The target is an HTH merR-type domain-containing protein from Actinomycetes, or possibly one domain of it.

Target sequence: MTTLETAPAEQVHEGDFITPGVAAQHSLTPGQVAAMFNVNPKTVARWASSGVLSSIRTPGGHRRFREADVVALLNRRS

The site spans helices, neighbouring loops and a stretch of strand, and the binder is an antibody Fv.

Starting design: VH: QITLKESGPTLVKPTQTLTLTCTFSGFSLSTSGESLSWIRQPPGKALEWLASIWHFGIKNYNPSLKSRLTVTKDTSKNQVVLTMTNMDPVDTATYYCARSGPAGFDYWGQGTLVTVSS VL: DIQMTQSPSSLSTSVGDRVTITCRASQDVDDTLAWYQQKPGKAPKLLIYDISSLHSGVASRFSGSGSGTDFTFTISSLQPEDVATYFCQQSYFVPYTFGQGTKLEIK

Predicted starting complex, target first:
């Protein structure tokens, strides 16, 4: 088991006021996250909706995930 | 300025192992959420995604080729290496490395043609 | 694997014409759909990502639209430098897959 390290990042809920720094940290797409966990991307969508994994939406409505949150979840599920 | 360049042999024999190196600059796999991917294109055919590697150690492989592929990184040299075992003439293609981000594959190397023949 | 099917496979038209290329995914690929341009002997160039967002430095005559399984790429007024092969790509499901391409030529 490999522990992945990244800096802690601010937790964000859908609908919260998002700063430019928080927005820049959200670089991962649902497909990328699904690939990292080896799960169906619909599972990642459910994690986002239920709050298991925090996400934001871009101005165009596209869901994005923060690397720190994804790595933390990977480490918990290992 | 972001650049990527593929290097390695251009001719391999069937059953041999192909090793390709992508050397990149203008971004780092040590501090960003970006990944580096390998993609190939047989002559006249569609592109095929092979593998991706992230700075935090996660690797993703095309399931149809997973048993033949290994991707590794050397962060100190800004290099990513693809190894593909048991090469066959059907593996003849131009091999690209590309950066993946939220915007898709936004920067590509020039590609290197690898021919597999006796 | 998600099959990406483009139509037409080739197209020959005149400078100044409107060009439309379609891409159909075998399953709903959400919104992670991109369009690339590839000229002979060159690497692909990203034009559009997230269905409709123009990549930095891409001319405004290029656009994309669609949702779910049906996507459209448009060149509003064809220019001589647009002669190339165009293809779509989905990155929602692994393996990420590309369309077979549409070869665009000028009469």
């Amino acid at each position: 088991m490999t522990t992945l390290e990244t800096a802690p990042a601010e937790q964000v809920h859908e609908g919260d006021f998002i700063t430019p720094g928080v927005a820049a940290q959200h670089s991962l797409t649902p497909g990328q996250v699904a690939a990292m966990f080896n799960v169906n991307p619909k599972t990642v969508a459910r994690w986002a909706s239920s709050g298991v994994l925090s996400s934001i939406r871009t101005p165009g409505g596209h869901r994005r995930f923060r690397e720190a949150d994804v790595v933390a979840l990977l480490n918990r599920r290992s | 300025q972001i650049t990527l360049k593929e290097s390695g042999p251009t001719l391999v024999k069937p059953t041999q192992t192909l090793t390709l190196t992508c050397t990149f600059s203008g971004f780092s796999l040590s501090t960003s959420g970006e990944s580096l991917s390998w993609i190939r294109q047989p002559p006249g055919k569609a592109l095929e995604w092979l593998a991706s590697i992230w700075h935090f150690g996660i690797k993703n492989y095309n399931p149809s080729l997973k048993s033949r592929l290994t991707v590794t990184k050397d962060t100190s040299k800004n290099q990513v290496v693809l190894t593909m075992t048991n090469m066959d003439p059907v593996d003849t293609a131009t091999y690209y490395c590309a950066r993946s981000g939220p915007a898709g594959f936004d920067y590509w190397g020039q590609g290197t043609l690898v021919t597999v023949s006796s | 694997d998600i099959q990406m099917t483009q139509s037409p496979s080739s197209l020959s038209t005149s400078v100044g014409d409107r060009v439309t290329i379609t891409c159909r995914a075998s399953q709903d690929v959400d919104d992670t759909l991109a369009w690339y341009q590839q000229k002979p002997g060159k690497a692909p160039k990203l034009l559009i990502y997230d269905i409709s967002s123009l990549h930095s430095g891409v001319a405004s005559r290029f656009s994309g639209s669609g949702s779910g399984t049906d996507f459209t790429f448009t060149i509003s007024s064809l220019q001589p430098e647009d002669v190339a092969t165009y293809f779509c790509q989905q990155s929602y499901f692994v393996p990420y897959t590309f369309g077979q391409g549409t070869k665009l030529e000028i009469k």

Numbering is sequential along each chain. The target's helices offer nonpolar surface at P30, A35, M36, P41, V71 and L74, with polar groups nearby at S27, Q32, N38, H62, R64 and E67. All structures here are computed, and each mutation's effect is inferred from the predicted interface rather than measured.

What happens with heavy-chain W54→M/I58→F and light-chain D31→E? In CDR-H2, W54 rests on target L28, Q32 and M36, and I58 on L4, M36 and L74. In CDR-L1, D31 hydrogen-bonds to target H62.

Result: Predicted binding is far weaker, and the starting design remains the running best. The candidate cannot be placed reliably on the target. Losing the broad tryptophan ring is a plausible cause, but any of the mutations could contribute.

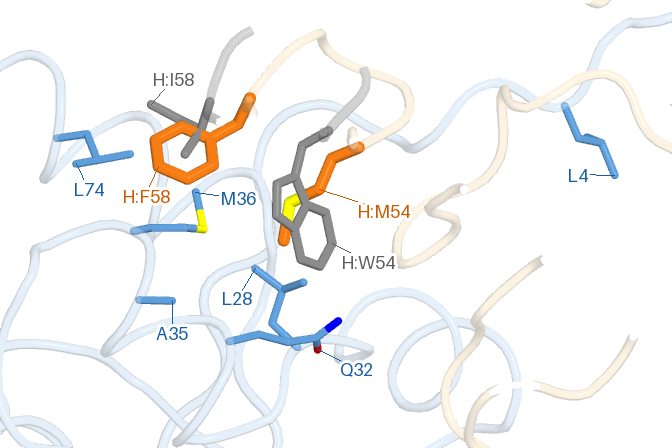
Heavy-chain W54→M/I58→F near target L28, Q32, M36 and L74, with old side chains gray, new ones orange and target residues blue. Here and below, any dashes link polar atoms that lie close in one sampled model; only those that persist from model to model count as bonds in the text.

What does an added hydroxyl do in light-chain F93→Y? This CDR-L3 phenylalanine lies against target P41.

Result: The candidate is a better predicted binder and becomes the running best. Tyrosine keeps the ring against P41, a favorable pairing of aromatic face and proline, while the heavy-chain G33 backbone gains a hydrogen bond to target S27. The hydroxyl has no evident partner, so local contacts do not explain the gain.

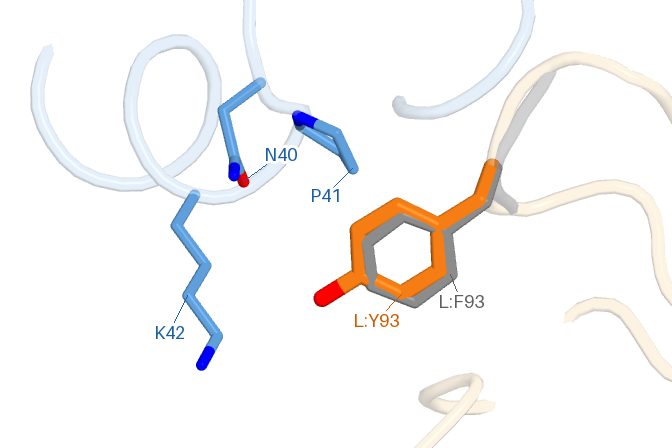
Light-chain F93→Y beside target N40, P41 and K42.

Does heavy-chain T31→S matter? It removes a methyl group from a CDR-H1 residue with no consistent target contact.

Result: Predicted binding is about the same, and the mutation is not kept. Serine only grazes target E67, probably too lightly to count.

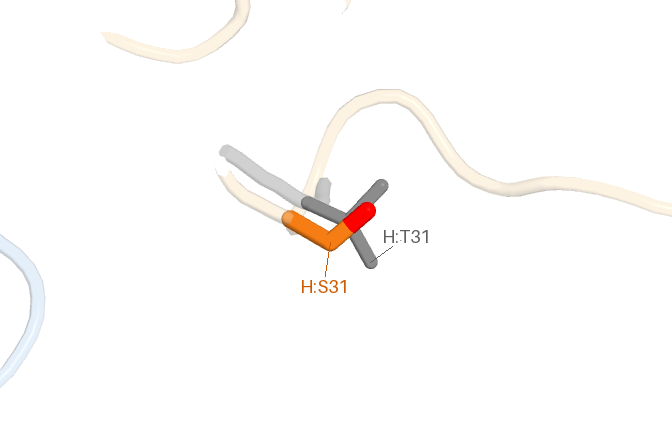
Heavy-chain T31→S, with no target residue close enough to draw.

And next door, what of heavy-chain S30→N? This serine also has no regular partner on the target.

Result: The candidate scores about level with the running best, which stays. Asparagine finds no partner either, and the bond from heavy-chain G33 to target S27 disappears at no apparent cost.

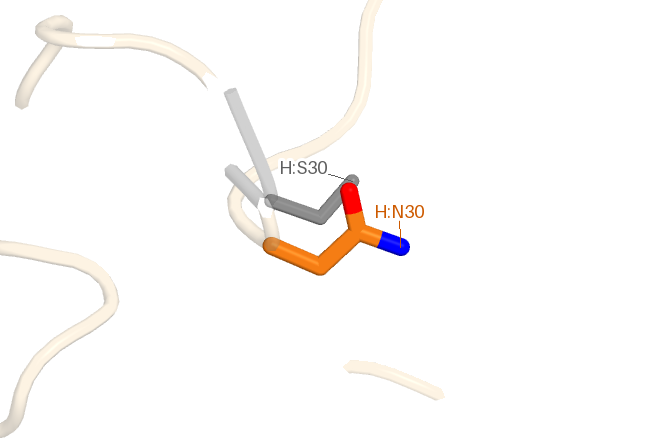
Heavy-chain S30→N, with no target residue within drawing range.

How does CDR-H3 respond to heavy-chain P102→S? The proline sits against target S27 and R64.

Result: The mutation is predicted to destabilize the complex and is dropped. Serine keeps both contacts and even adds a backbone hydrogen bond to R64, so the contacts do not account for the loss. Proline restricts the backbone and may hold this loop in a useful shape.

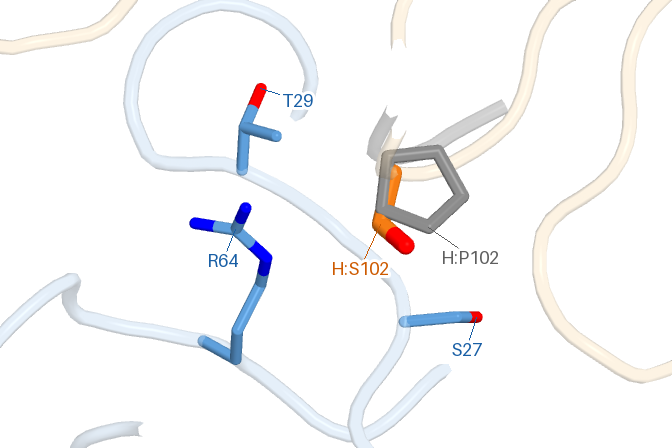
Heavy-chain P102→S near target S27, T29 and R64.

What follows from heavy-chain G33→L with light-chain S91→N/Y92→F? The G33 backbone hydrogen-bonds to target S27 and E67, S91 brushes target G31, and Y92 covers target P30 and P41.

Result: This candidate scores far below the running best. L33 touches E67 but makes neither backbone bond, N91 still just brushes G31, and F92 retains only P41. Heavy-chain W54 also leaves target L28, and light-chain T32 leaves target T29. Glycine may allow a close backbone approach that leucine cannot, though its share of the loss is not isolated.

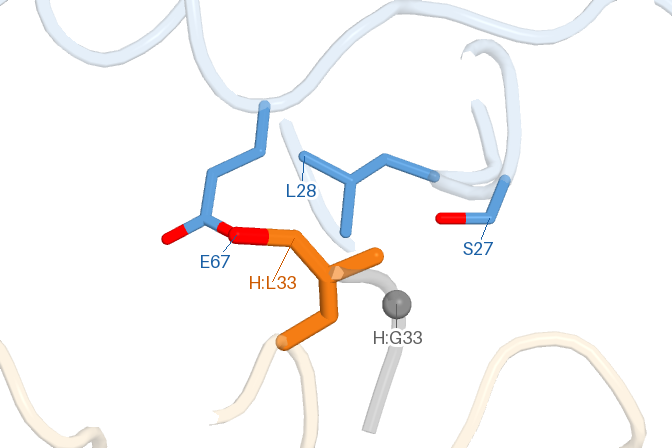
Heavy-chain G33→L among target S27, L28 and E67.

How about heavy-chain P102→G with light-chain T32→N/Y96→D? P102 meets target S27 and R64, T32 meets target T29, and Y96 skims target G31, Q32 and A35.

Result: It is a much poorer predicted binder and is set aside. G102 has only glancing contacts and D96 no consistent ones, although N32 hydrogen-bonds to the backbone of target G31. A looser loop and a charge replacing an aromatic ring could both be costly.

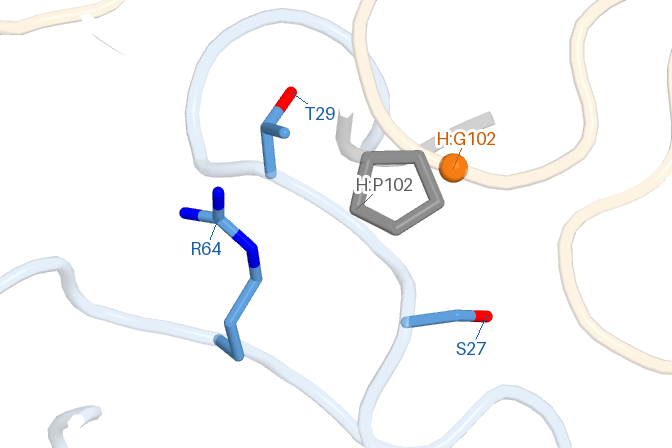
Heavy-chain P102→G beside target S27, T29 and R64.

Where do heavy-chain H55→Y/I58→V and light-chain V94→L lead? H55 hydrogen-bonds to target E67, I58 now lies on target M36 and L74, and V94 touches target A35.

Result: Predicted binding is stronger, and these mutations join light-chain Y93 in the running best. The pose shifts, leaving Y55 just grazing target E67 and V71, V58 on M36, and L94 on A35. Heavy-chain W54 trades target L28 for A35, and heavy-chain F56 trades E67 for L74. The heavy-chain K59 backbone gains a hydrogen bond to target N38, while heavy-chain G33 loses its bond to S27. CDR-H2 may now fit the nonpolar helical surface better, but no single mutation can take the credit.

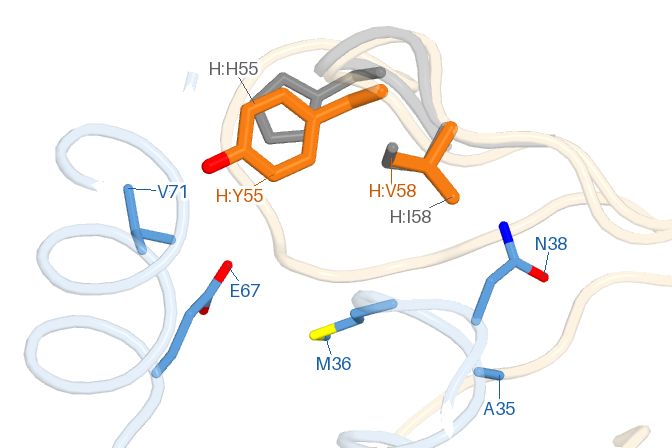
Heavy-chain H55→Y/I58→V near target M36, N38, E67 and V71, with the old binder laid onto the new pose.

From this pose, what comes of heavy-chain N60→S/P102→S and light-chain D31→Q? N60 hydrogen-bonds to target N38 and the A35 backbone, and P102 lightly touches target S27 and Q32. D31 contacts target H62 and forms a salt bridge with R64.

Result: The candidate scores below the running best. The pose moves again, with S60 touching A35 without either hydrogen bond, S102 making only light contacts, and neutral Q31 keeping H62 but no salt bridge. Hydrogen bonds from heavy-chain K59 to target N38 and light-chain D30 to target H62 also go. New contacts, including a bond from light-chain Y96 to the target G31 backbone, apparently do not compensate.

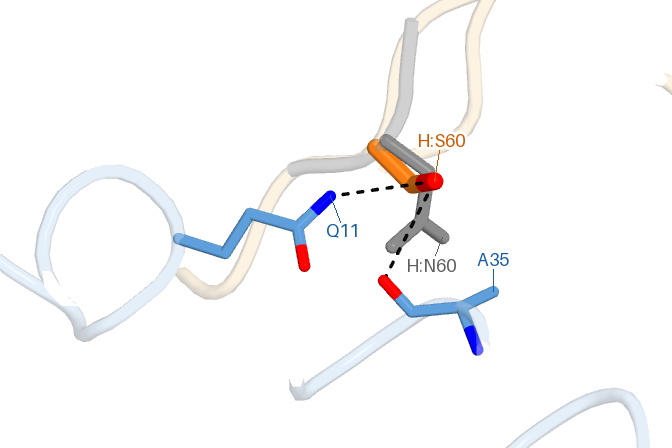
Heavy-chain N60→S near target Q11 and A35, with the old binder laid onto the new pose.

What would you expect of heavy-chain G33→R/F56→W with light-chain Y93→N? G33 bonds through its backbone to target E67, F56 lies on target M36 and L74, and Y93 rests on target P41.

Result: Predicted binding is weaker, so none is kept. R33 hydrogen-bonds to target S27 and touches L28, but the E67 bond is gone. W56 and N93 keep their predecessors' partners, while light-chain Y92 loses target P30. Replacing the glycine is again a suspect, as is removing the ring against P41.

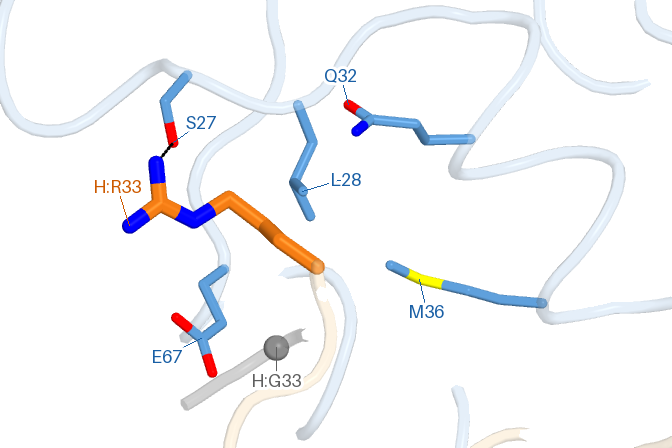
Heavy-chain G33→R with target S27, L28, Q32, M36 and E67.

How do heavy-chain W54→I and light-chain D30→H/Y92→L fare? W54 spans target Q32, A35 and M36, D30 hydrogen-bonds to target H62, and Y92 lies across target P30 and P41.

Result: They are predicted to destabilize the complex greatly and are discarded. No dependable pose emerges, so new contacts are unknown. Branched side chains may be poor substitutes for broad rings, and histidine also removes a negative charge near target R64.

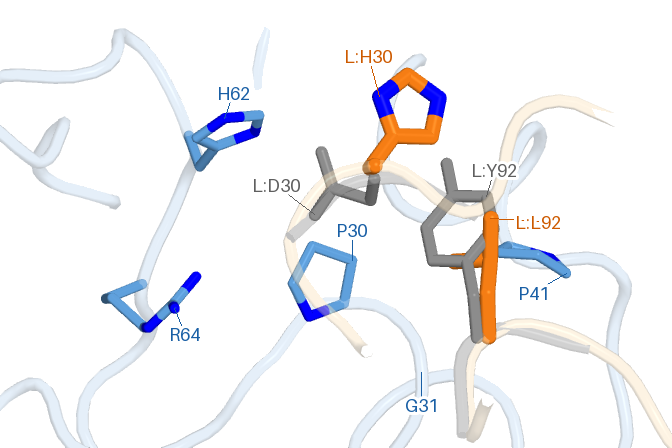
Light-chain D30→H/Y92→L near target P30, P41, H62 and R64, with the variant laid onto the earlier pose.

What if the mutations all fall in CDR-H2, as heavy-chain W54→M/V58→Q/K59→L? W54 covers target Q32, A35 and M36, V58 touches M36, and the K59 backbone bonds to target N38.

Result: The candidate scores far below the running best. M54 keeps A35 and M36 but loses Q32, and Q58 puts a polar amide against nonpolar M36. Neither L59 nor heavy-chain N60 now bonds to N38. Reduced packing and lost hydrogen bonds probably both contribute.

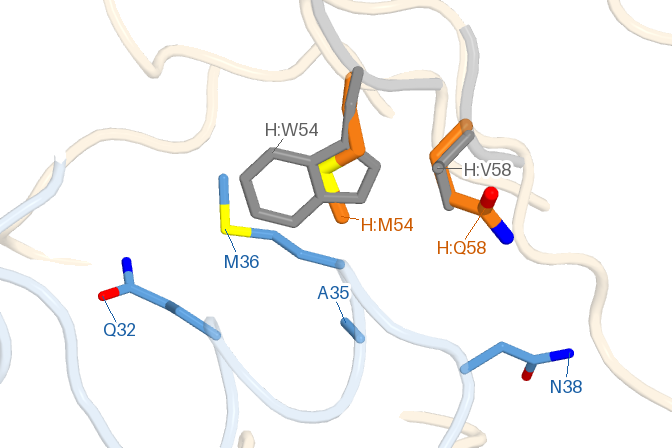
Heavy-chain W54→M/V58→Q beside target Q32, A35, M36 and N38.

How does heavy-chain T31→S behave in the present running best? The threonine still lacks a consistent target contact.

Result: Predicted binding is essentially unchanged, and threonine stays. Serine now hydrogen-bonds to target E67, but a bond at the rim may do little more than replace one to water.

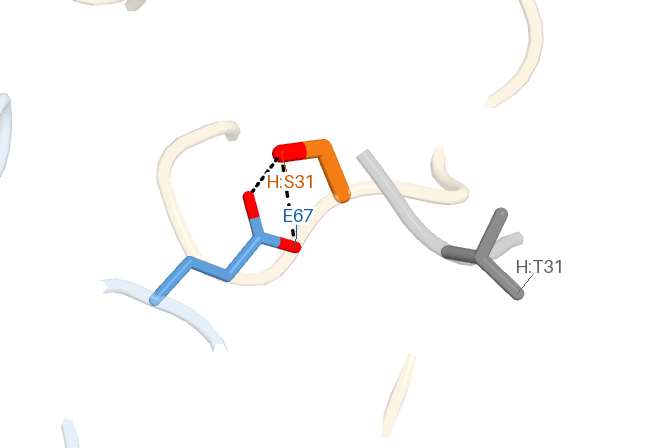
Heavy-chain T31→S near target E67.

What about heavy-chain Y55→F/V58→I and light-chain Y93→F? Y55 skims target E67 and V71, V58 touches target M36, and Y93 meets target P41.

Result: This is a comparable predicted binder, and the running best stands. F55 has no lasting contact, I58 and F93 keep the same partners, and heavy-chain S32 gains a hydrogen bond to E67. Unless opposing effects cancel, neither the valine nor the hydroxyls seem essential here, despite the earlier gain from Y93.

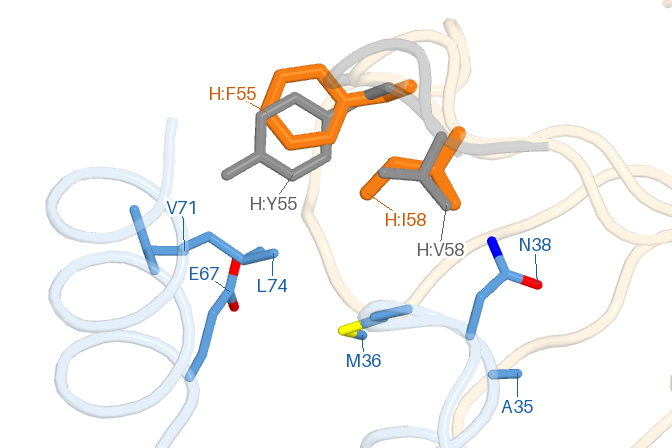
Heavy-chain Y55→F/V58→I near target M36, E67, V71 and L74.

And what does heavy-chain S30→N do in this setting? The serine again has no settled target contact.

Result: The candidate scores about the same and is not carried forward. Asparagine remains unengaged, while heavy-chain S32 takes over hydrogen bonding to target E67 from G33, perhaps an even exchange.

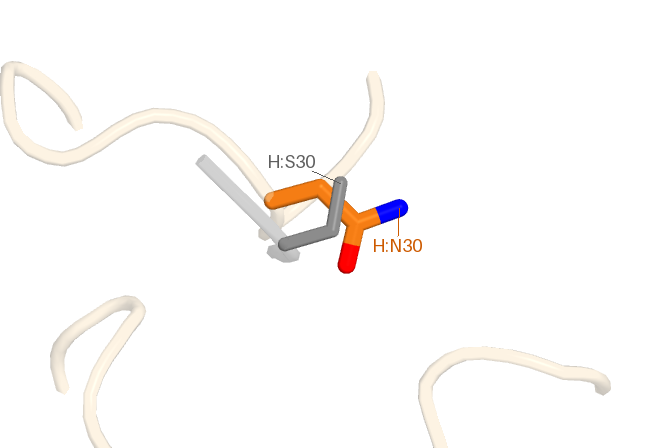
Heavy-chain S30→N, with no target residue near enough to show.

What is the effect of heavy-chain F56→D with light-chain D50→G/Y93→W? F56 lies on target M36 and L74, D50 in CDR-L2 forms a salt bridge with target R64, and Y93 touches target P41.

Result: Predicted binding is far weaker, with no trustworthy pose. Placing a carboxylate against a nonpolar patch and removing a partner of R64 are both plausible causes, and the bulkier tryptophan's part is unknown.

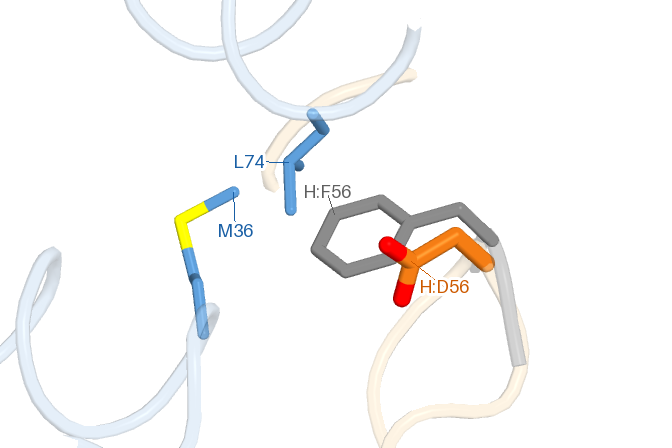
Heavy-chain F56→D beside target M36 and L74.

The overall best carries heavy-chain H55→Y/I58→V and light-chain F93→Y/V94→L. It is a far better predicted binder than the start, with moderate confidence in its modelled interface.

Final design: VH: QITLKESGPTLVKPTQTLTLTCTFSGFSLSTSGESLSWIRQPPGKALEWLASIWYFGVKNYNPSLKSRLTVTKDTSKNQVVLTMTNMDPVDTATYYCARSGPAGFDYWGQGTLVTVSS VL: DIQMTQSPSSLSTSVGDRVTITCRASQDVDDTLAWYQQKPGKAPKLLIYDISSLHSGVASRFSGSGSGTDFTFTISSLQPEDVATYFCQQSYYLPYTFGQGTKLEIK

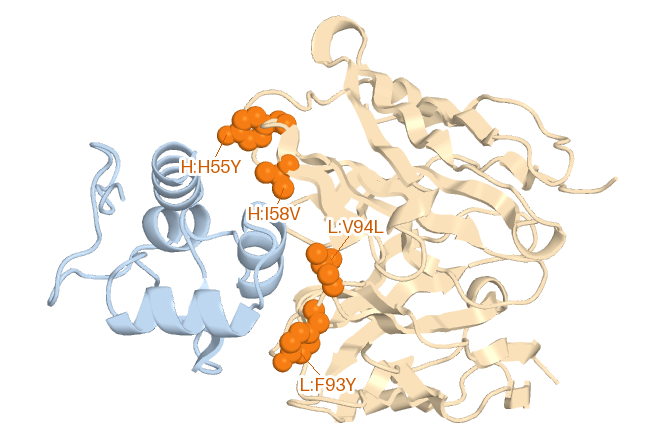
The whole final complex, with the target pale blue, the binder pale orange and side chains that differ from the start as orange spheres.

So what does this target want from a binder? The predictions favor nonpolar cover for its helices: aromatic heavy-chain W54 and F56 over target A35, M36 and L74, with valine or isoleucine at heavy-chain 58. They also favor rings at light-chain 92 and 93 against target P30 and P41, and an aliphatic residue such as light-chain L94 on A35. Around that core, the preferred design sets light-chain D30, D31 and D50 against target H62 and R64, bonds heavy-chain N60 and the K59 backbone to target N38, and keeps heavy-chain G33 and P102, probably for loop shape.

The predictions argue against shrinking the central rings, putting polar or charged groups on target M36, or removing the acids near R64, although these lessons come from combined mutations. Conservative changes at heavy-chain 30 and 31 make little difference, and an extra hydrogen bond alone does not ensure stronger predicted binding.